# Shaping a nanobody against CTP--molybdopterin cytidylyltransferase

The target is CTP--molybdopterin cytidylyltransferase from a Gammaproteobacteria bacterium.

Target sequence: MTTTGALLLAAGKSRRFGGDKRAARLPSGTTVAAETLHHLSAAFDAVHVVLRENDSDAFIESLTIEAPNAGFSRCQDAHLGMGHSLAHGVAQVVNWDCLAVCLADMPFIQARTYRQLIEAFKAEASSGAILVPTYQSKRGHPVLFGSEHFPAMQLLQGDEGAKTLLEAQANNVHFVEINDAAILRDIDQPTDLLSTAKRD

Starting nanobody, numbered sequentially rather than by an antibody scheme: QVQLAETGGGLVQPGGARTLSCAASESISSFSTMGWYRQAPGKPRELVAEIISNGSTFYGDSLKGRFTISRDNAANTVNLQMNNLAPEDTALYYCNARRWVDNLRLSYWGQGTQVTVSS

A model of the two together, with the target as the first chain:
């Protein structure tokens, strides 16, 4: 059994949003993080959510109902940067064969796009592969990593996430063009809550 | 190794009532959250009710007012009272228990007990 899982980084800051953007409501009535988790749960074999150290029980339960089988952990060092959150999260899922680094502020990526990326990764047939989606030649999310990279990912620090790893592993990076602009669309300010993308 | 055992399922007439009980192999006070989920054939598993350690309760959207979750510390069980049952309540009902060990949330599931509502 090959496990391809979504590692959802939900411990990031809401610097320009004027509140916790993970809990902001979309026109559908669901929250940004809950909608993101909904699509991940529909596509991946497993989901693990990385939370802030002090996230409330109410917030955590709002996510749990979208993915009752998801794993959850709190990252004490999340304030030090995305690299710390990612390293913490990978340590919880070392038994996976592939992980997708997913961001909680990207609710518009649909399950069908995630499935397309999972299928593209499986076609590489390599635990050393890295898959980077692109839309109109711009790099998007999520990036998928084979299990060979998990030891190095557990050592990440700082604000740049996996950037240094991607540079070091350029020969293992495979770009896949995706016809979905949502892979570039995060929520950064309140006006971003509106979407014209087709919902599946 | 935590084990959860559901009892109380079976056949119920429309409009009827039933109480499900979940017994735990450890003290129910050791869990931060205990609750009930259900899964009908061809549908995803959904929240029915949960109770957290401070006594607060949460219910699934479609179930409000008909179902009540409670903790019985003396029996070491978490119970689900279901009233005014309808065919759409037919499902396999699972007990769930969760607790934090350091920064990791552990989750445990029972095997489930079937509730079938028919005329």
């Amino acid at each position: 059994m090959t496990t391809t899982g979504a590692l959802l980084l939900a411990a990031g800051k809401s610097r320009r949003f004027g509140g916790d953007k993970r809990a902001a409501r979309l026109p559908s009535g669901t929250t940004v993080a809950a909608e993101t988790l909904h699509h991940l749960s529909a596509a991946f074999d497993a989901v693990h959510v990385v939370l802030r150290e002090n996230d409330s029980d109410a917030f955590i339960e709002s996510l749990t109902i979208e993915a009752p089988n998801a794993g959850f952990s709190r990252c004490q060092d999340a304030h030090l940067g995305m690299g710390h959150s990612l390293a913490h999260g990978v340590a919880q899922v070392v038994n996976w064969d592939c992980l997708a680094v997913c961001l909680a502020d990207m609710p518009f990526i649909q399950a069908r796009t995630y499935r397309q990326l999972i299928e593209a990764f499986k076609a590489e047939a390599s635990s050393g592969a890295i898959l980077v989606p692109t839309y109109q030649s711009k790099r998007g999310h999520p990036v998928l990593f084979g299990s060979e990279h998990f030891p190095a990912m557990q050592l990440l620090q700082g604000d740049e996430g996996a950037k240094t790893l991607l540079e070091a592993q350029a020969n293992n990076v495979h770009f896949v063009e995706i016809n979905d602009a949502a892979i570039l669309r995060d929520i950064d300010q309140p006006t971003d809550l509106l979407s014209t993308a087709k919902r599946d | 190794q935590v084990q959860l055992a559901e009892t109380g399922g079976g056949l119920v007439q429309p409009g009827g009532a039933r109480t499900l009980s979940c017994a735990a192999s450890e003290s129910i006070s050791s869990f931060s959250t205990m609750g009930w989920y259900r899964q009908a054939p061809g549908k995803p598993r959904e929240l029915v009710a949960e109770i957290i350690s401070n006594g607060s309760t949460f219910y699934g959207d479609s179930l409000k007012g008909r179902f009540t979750i409670s903790r019985d510390n003396a029996a070491n069980t978490v119970n689900l009272q279901m009233n005014n049952l309808a065919p759409e309540d037919t499902a396999l009902y699972y007990c769930n228990a969760r607790r934090w060990v350091d920064n990791l949330r552990l989750s445990y599931w029972g095997q489930g007990t079937q509730v079938t509502v028919s005329s």

All structures and outcomes here are computed predictions, and none has been measured in an experiment.

## Around the target's Glu61

Arg98, in the binder's CDR3 loop, forms a salt bridge with Glu61 on a target helix. Would an Arg98 to Asp variant bind more weakly than the starting design, or more strongly? Far more weakly, the prediction says. The variant cannot be placed reliably on the target, plausibly because a negative side chain now faces a negative glutamate. The starting design remains the incumbent, the best so far and the base for each new variant.

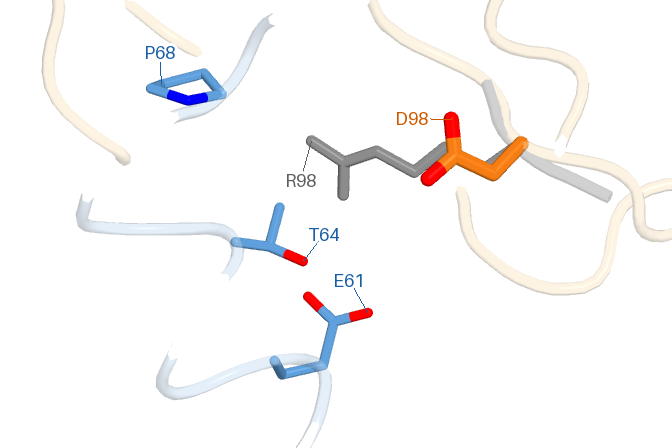
Arg98 to Asp, laid onto the incumbent's pose, with the old side chain gray, the new one orange and target Glu61, Thr64 and Pro68 blue. Each close-up shows one of several predicted models, with close polar atoms joined by dashes; some don't hold up in repeat predictions, and the text doesn't count them.

Does Arg98 to Asn, which replaces the same salt-bridging residue with a neutral amide, favour binding or disfavour it? It is predicted to disfavour it. Asn98 only grazes target Glu61, and binder Arg105 loses its hydrogen bond to target Thr64. New contacts elsewhere, with target Asp57 and Ile60, apparently do not make up for the missing charge.

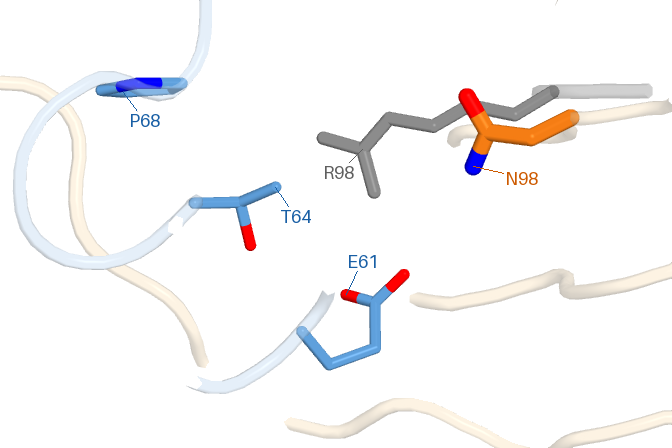
Arg98 to Asn, with target Glu61, Thr64 and Pro68.

Binder Glu50, in CDR2, rests against target Glu61 despite their like charges. In CDR3, Leu104 brushes target His48, Phe72, Ser73 and Gln92. Its neighbour Arg105 forms a salt bridge with target Glu61, hydrogen-bonds to Thr64, and both lies against Phe72 and pairs with its backbone. Taken together, do Glu50 to Lys, Leu104 to Tyr and Arg105 to Ser help, hurt or make no difference? They hurt predicted binding badly. No dependable pose emerges. Losing the arginine is a reasonable suspect, but the three effects cannot be separated.

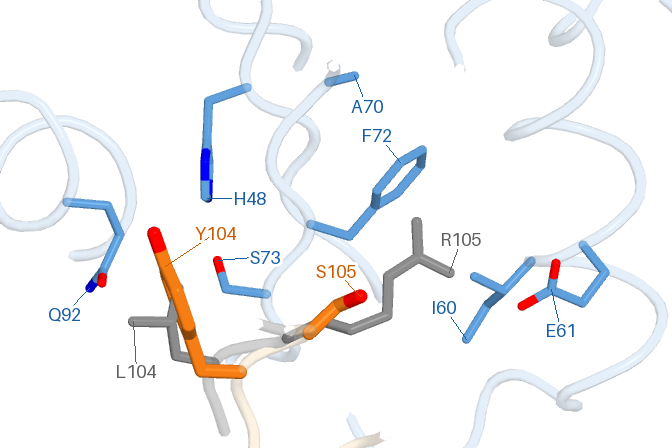
Arg105 to Ser and Leu104 to Tyr, with target residues including His48, Glu61, Phe72 and Gln92.

Binder Ile52, in CDR2, has no steady contact with the target. Is the Ile52 to Val variant predicted to bind more strongly? No, it appears comparable, and the incumbent stays. The smaller valine makes no lasting contact either. Binder Arg98 trades its salt bridge with target Glu61 for a hydrogen bond to the backbone of Pro68, and binder Trp100 loses touch with target Ser73. That particular salt bridge may therefore be replaceable.

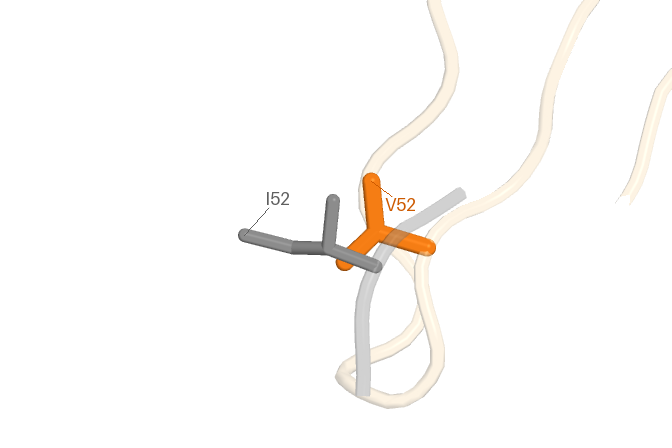
Ile52 to Val, with no target residue close enough to be drawn.

Arg98 to Lys puts a different positive side chain in place of the binder arginine that bridges to target Glu61. Would this variant bind more weakly than the incumbent, or more strongly? Probably neither: the two are predicted to be roughly equal, and the substitution is not kept. Lys98 scarcely reaches Glu61. Binder Trp100 gains a hydrogen bond to target Asp57, while binder Trp109 comes away from target Pro68. Since lysine is tolerated and asparagine is costly, positive charge seems to matter more here than exact geometry.

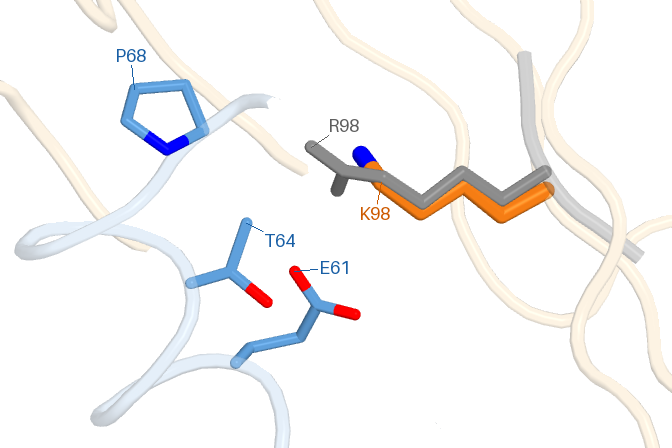
Arg98 to Lys, with target Glu61, Thr64 and Pro68.

## CDR3 along the target's strand and helix

Binder Trp100 lies against Ile60 on the target helix and Phe72, Ser73 and Arg74 on a target strand. Binder Asn103 pairs backbones with Arg74 and touches Gln76, while Leu104 makes only glancing contact. Does combining Trp100 to Phe, Asn103 to Glu and Leu104 to Phe favour binding or disfavour it? It strongly disfavours it in the prediction. The complex is too uncertain for contacts to be read. A smaller ring at position 100 may cover the site less well, though any of the substitutions could contribute.

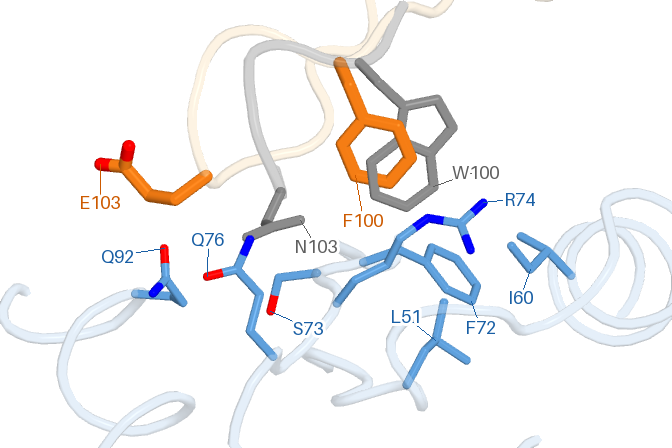
Trp100 to Phe and Asn103 to Glu, laid onto the incumbent's pose, with target residues including Ile60, Phe72, Arg74 and Gln76.

Now take Leu104 to Phe alone, where the binder's leucine skims target His48, Phe72, Ser73 and Gln92. Is it helpful, harmful or neutral? Harmful to predicted binding. The ring settles against Gln92, with no change in contacts elsewhere to explain the loss. A rigid aromatic group may simply fit here less well than leucine.

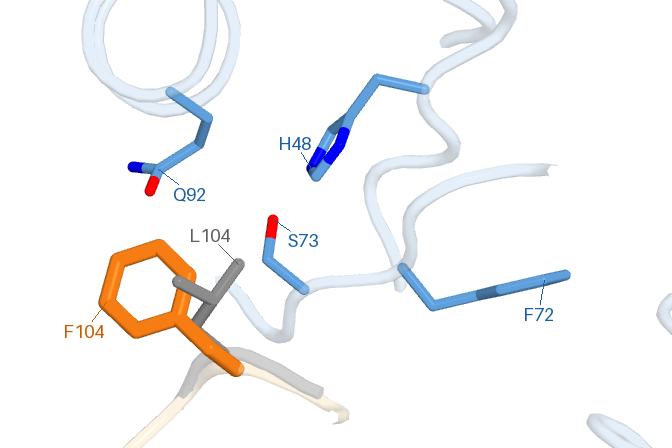
Leu104 to Phe, with target His48, Phe72, Ser73 and Gln92.

Arg98 to Ile, Leu104 to Phe and Arg105 to Lys together replace that lightly engaged leucine and both binder arginines that bridge to target Glu61. Is this variant predicted to bind more strongly? No, it appears to bind far more weakly. It finds no convincing position on the target. Less positive charge near Glu61 may add to the cost already seen for Phe104, and the lysine's own effect is unknown.

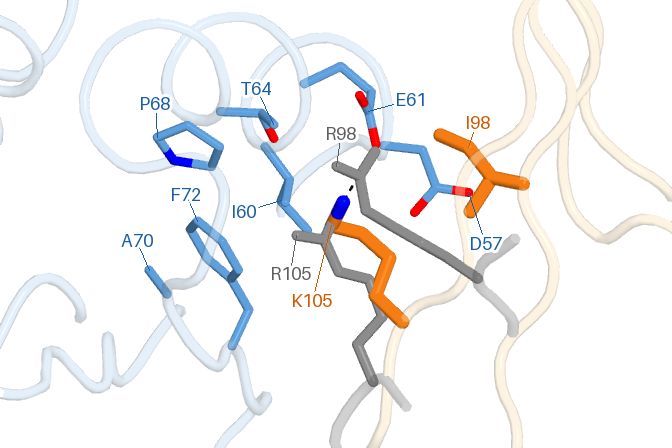
Arg105 to Lys and Arg98 to Ile, with target residues including Glu61, Thr64, Pro68 and Phe72.

Arg98 to Glu reverses the charge on the binder's side of a salt bridge to target Glu61, using a longer side chain than aspartate. Would binding be weaker or stronger? It is expected to be much weaker, and no trustworthy pose results. The single substitutions at position 98 now follow charge: positive is tolerated, neutral is worse and negative is far worse. Electrostatics around Glu61 is the likely explanation.

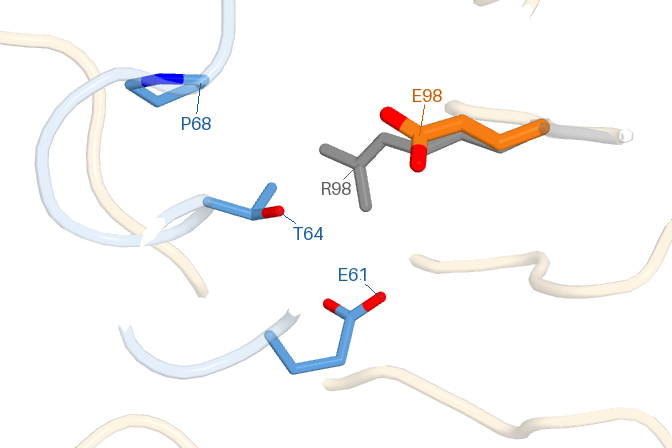
Arg98 to Glu, laid onto the incumbent's pose, with target Glu61, Thr64 and Pro68.

Binder Asn103 touches target Arg74 and Gln76 and shares a backbone hydrogen bond with Arg74. Does Asn103 to Tyr favour predicted binding or disfavour it? Neither, it seems, so the asparagine stays. Tyrosine keeps both interactions with Arg74 and reaches target His88 and Gln92 in place of Gln76. A bond between backbones needs no particular side chain, which probably explains the tolerance.

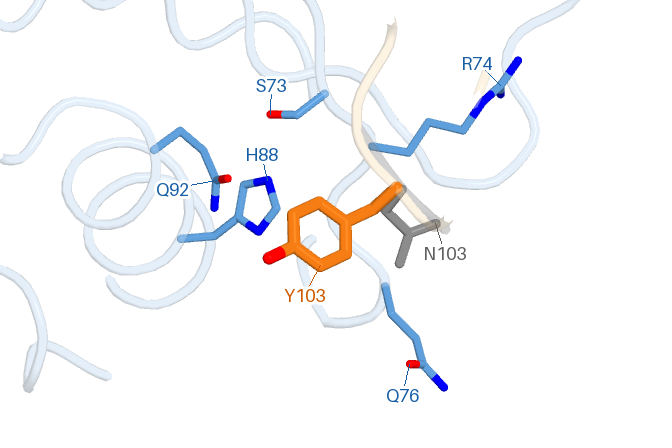
Asn103 to Tyr, with target Ser73, Arg74, Gln76, His88 and Gln92.

The binder's Trp100 spans target Ile60 and the strand from Phe72 to Arg74. How does Trp100 to Glu rate: a help, a hindrance or neutral? A severe hindrance to computed binding. The nanobody no longer has a well-defined placement. A small, charged side chain presumably cannot replace the broad, mostly nonpolar face of the indole ring.

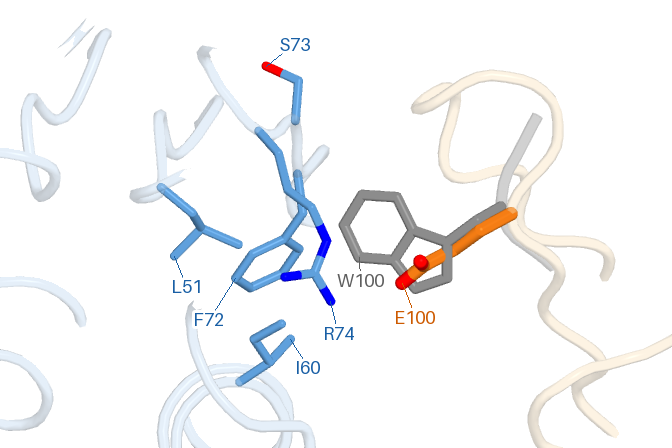
Trp100 to Glu, laid onto the incumbent's pose, with target Leu51, Ile60, Phe72, Ser73 and Arg74.

Trp100 to Gln offers the same patch of target helix and strand an uncharged polar group. Is this variant predicted to bind more strongly? No, it appears to bind more weakly. The nanobody adopts a different pose, in which Gln100 just brushes target Met1. This suggests that glutamate's charge is only part of the problem, and that the large ring helps hold the original arrangement.

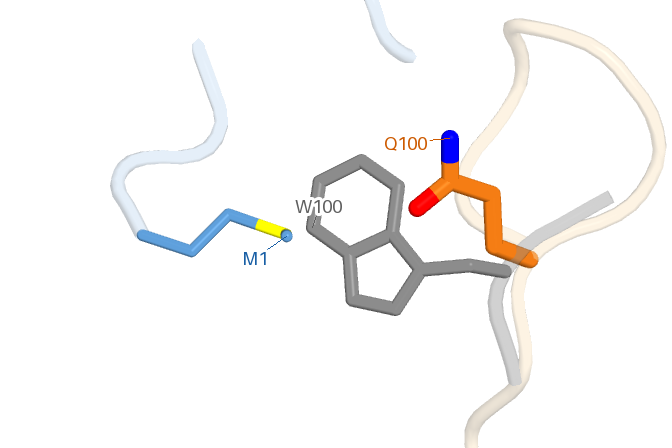
Trp100 to Gln, with the incumbent laid onto the new pose and target Met1 drawn.

Trp100 to Ile, Asn103 to Gln and Arg105 to Tyr alter three binder residues lining the target strand from Phe72 to Arg74, with Arg105 also reaching Glu61 and Thr64. Would this variant bind more weakly than the incumbent, or more strongly? Far more weakly, by prediction. No credible complex forms in the model. Removing the indole and a salt bridge at once could account for that, although no single substitution can be blamed.

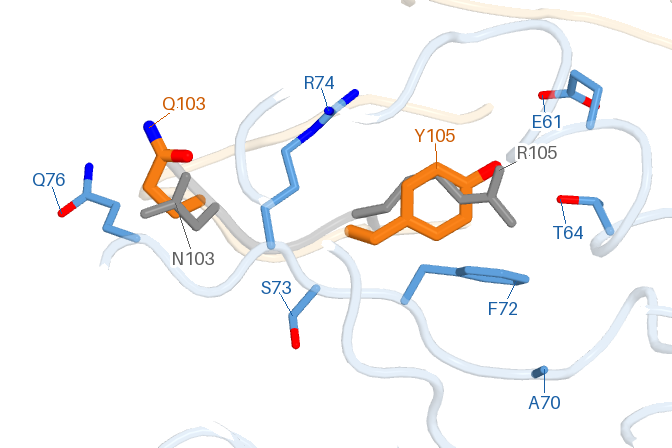
Arg105 to Tyr and Asn103 to Gln, laid onto the incumbent's pose, with target residues including Glu61, Thr64, Phe72 and Arg74.

Binder Arg105 links Glu61 and Thr64 on the target helix with Phe72 on the strand. Does Arg105 to Val, on its own, favour binding or disfavour it? It heavily disfavours modelled binding, and the pose becomes unreliable. Valine could in principle keep the backbone pairing, but its short, nonpolar side chain offers neither a salt bridge nor a hydrogen bond. The arginine side chain thus seems central, and its loss may have weighed on the earlier combinations too.

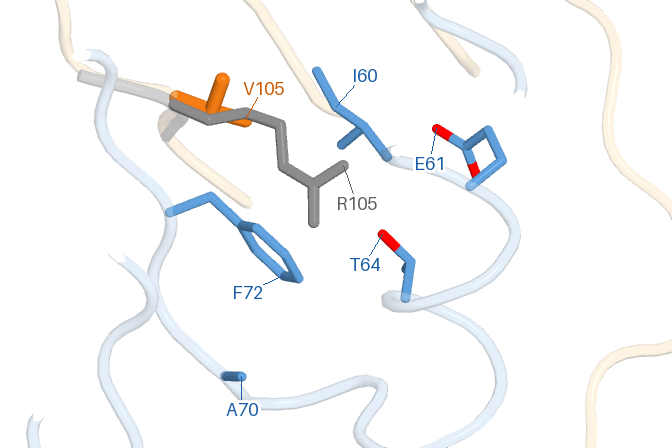
Arg105 to Val, laid onto the incumbent's pose, with target Ile60, Glu61, Thr64, Ala70 and Phe72.

## The rim of the interface

Binder Ile52 and Ser56 in CDR2 and Asp102 in CDR3 all lack steady target contacts. Do Ile52 to Val, Ser56 to Thr and Asp102 to Asn together help, hurt or leave things level? They help predicted binding, and this variant becomes the incumbent.

Val52 now sits against target Asp57, Ala58 and Glu61, and Thr56 meets Ala58. Binder Ser32 and Trp100 gain a contact and a hydrogen bond, respectively, with target Asp57, and binder Phe58 reaches target Ser62. Binder Trp109 leaves target Pro68, and Asn102 still has no steady partner. CDR2 appears to fit more closely along the helix, and shedding a negative charge may suit this acidic patch. Valine alone made no clear difference earlier, so the credit belongs to the set.

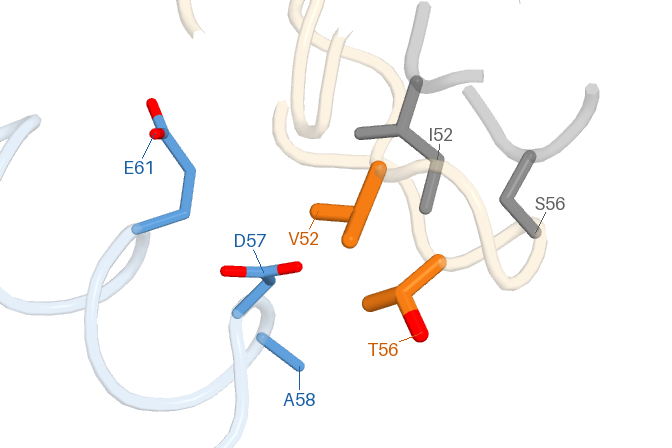
Ile52 to Val and Ser56 to Thr, with target Asp57, Ala58 and Glu61.

In the new incumbent, Asn103 still pairs with the backbone of target Arg74 and touches Arg74 and Gln76. Is the Asn103 to Ile variant predicted to bind more strongly? No, it looks comparable and is not carried forward. Isoleucine keeps the backbone hydrogen bond but loses the other contacts, while binder Trp100 picks up target Leu51. As with tyrosine, the main chain seems to do the work here.

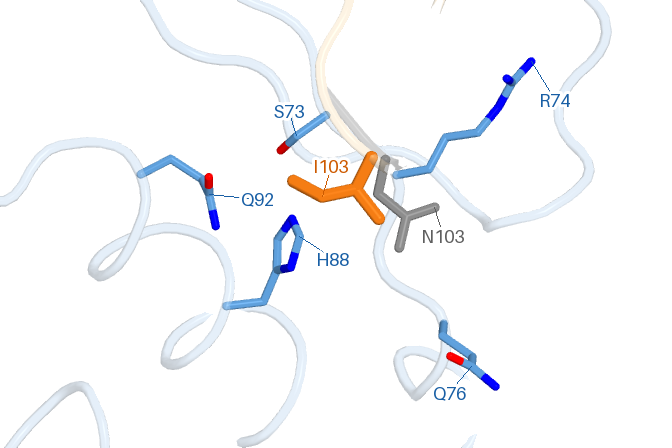
Asn103 to Ile, with target Ser73, Arg74, Gln76, His88 and Gln92.

Thr33, in the incumbent's CDR1, rests against target Glu61. Would a Thr33 to Ala variant bind more weakly or more strongly? More strongly, according to the prediction, and it takes over as the incumbent. Alanine still touches Glu61, and the unchanged contacts do not explain the gain. One possibility is that a smaller side chain eases crowding around that glutamate.

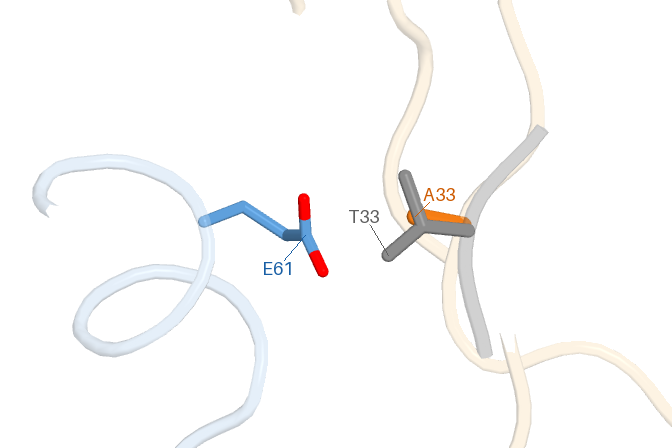
Thr33 to Ala, with target Glu61.

Binder Ser107, in CDR3, makes no consistent contact with the target. Does Ser107 to Thr favour binding or disfavour it? It is predicted to favour it, and the substitution is kept. Thr107 has no steady contact either, but binder Arg98 gains a hydrogen bond to the backbone of target Pro68. The effect may be indirect: threonine's branched side chain prefers an extended backbone and could steady the loop.

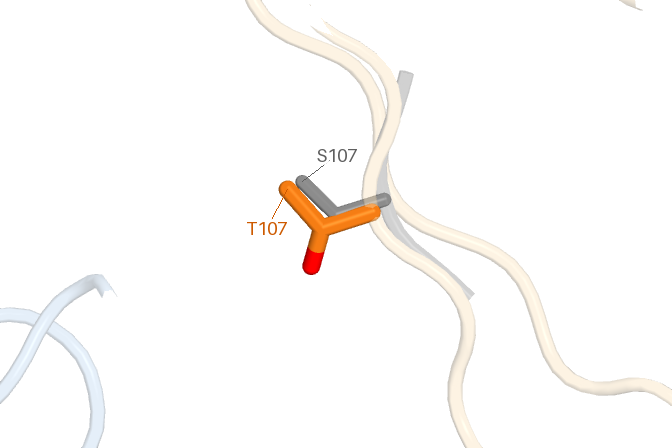
Ser107 to Thr, with no target residue close enough to be drawn.

## The interface as a whole

The best design overall carries Thr33 to Ala, Ile52 to Val, Ser56 to Thr, Asp102 to Asn and Ser107 to Thr. It is predicted to bind far better than the starting nanobody, and its interface is modelled with confidence.

Final sequence: QVQLAETGGGLVQPGGARTLSCAASESISSFSAMGWYRQAPGKPRELVAEIVSNGTTFYGDSLKGRFTISRDNAANTVNLQMNNLAPEDTALYYCNARRWVNNLRLTYWGQGTQVTVSS

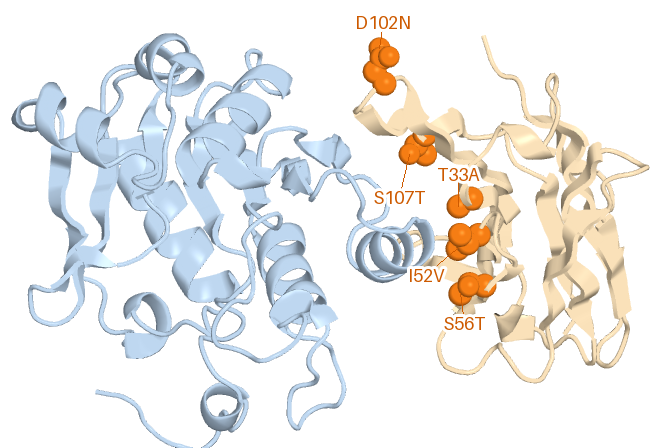
The whole final complex, with the target pale blue, the binder pale orange and the side chains that differ from the start as orange spheres.

The predictions favour a binder whose CDR3 holds both the target helix around Glu61 and the strand from Phe72 to Arg74. Three binder positions appear to carry that hold. Position 98 needs a positive charge, from arginine or lysine. Position 100 does best with the broad ring of tryptophan, and position 105 with arginine, which reaches the helix while its backbone pairs with the strand. Position 103 also pairs through its backbone and accepts asparagine, tyrosine or isoleucine.

Around this core, the predictions favour compact, uncharged binder residues: Ala33, Val52 and Thr56 facing the helix, and Asn102 and Thr107 away from direct contact. Val52, Thr56 and Asn102 are supported only as a group. The changes to avoid, on these predictions, are an acidic or neutral residue at 98, a smaller polar residue at 100, phenylalanine at 104 and the loss of arginine at 105.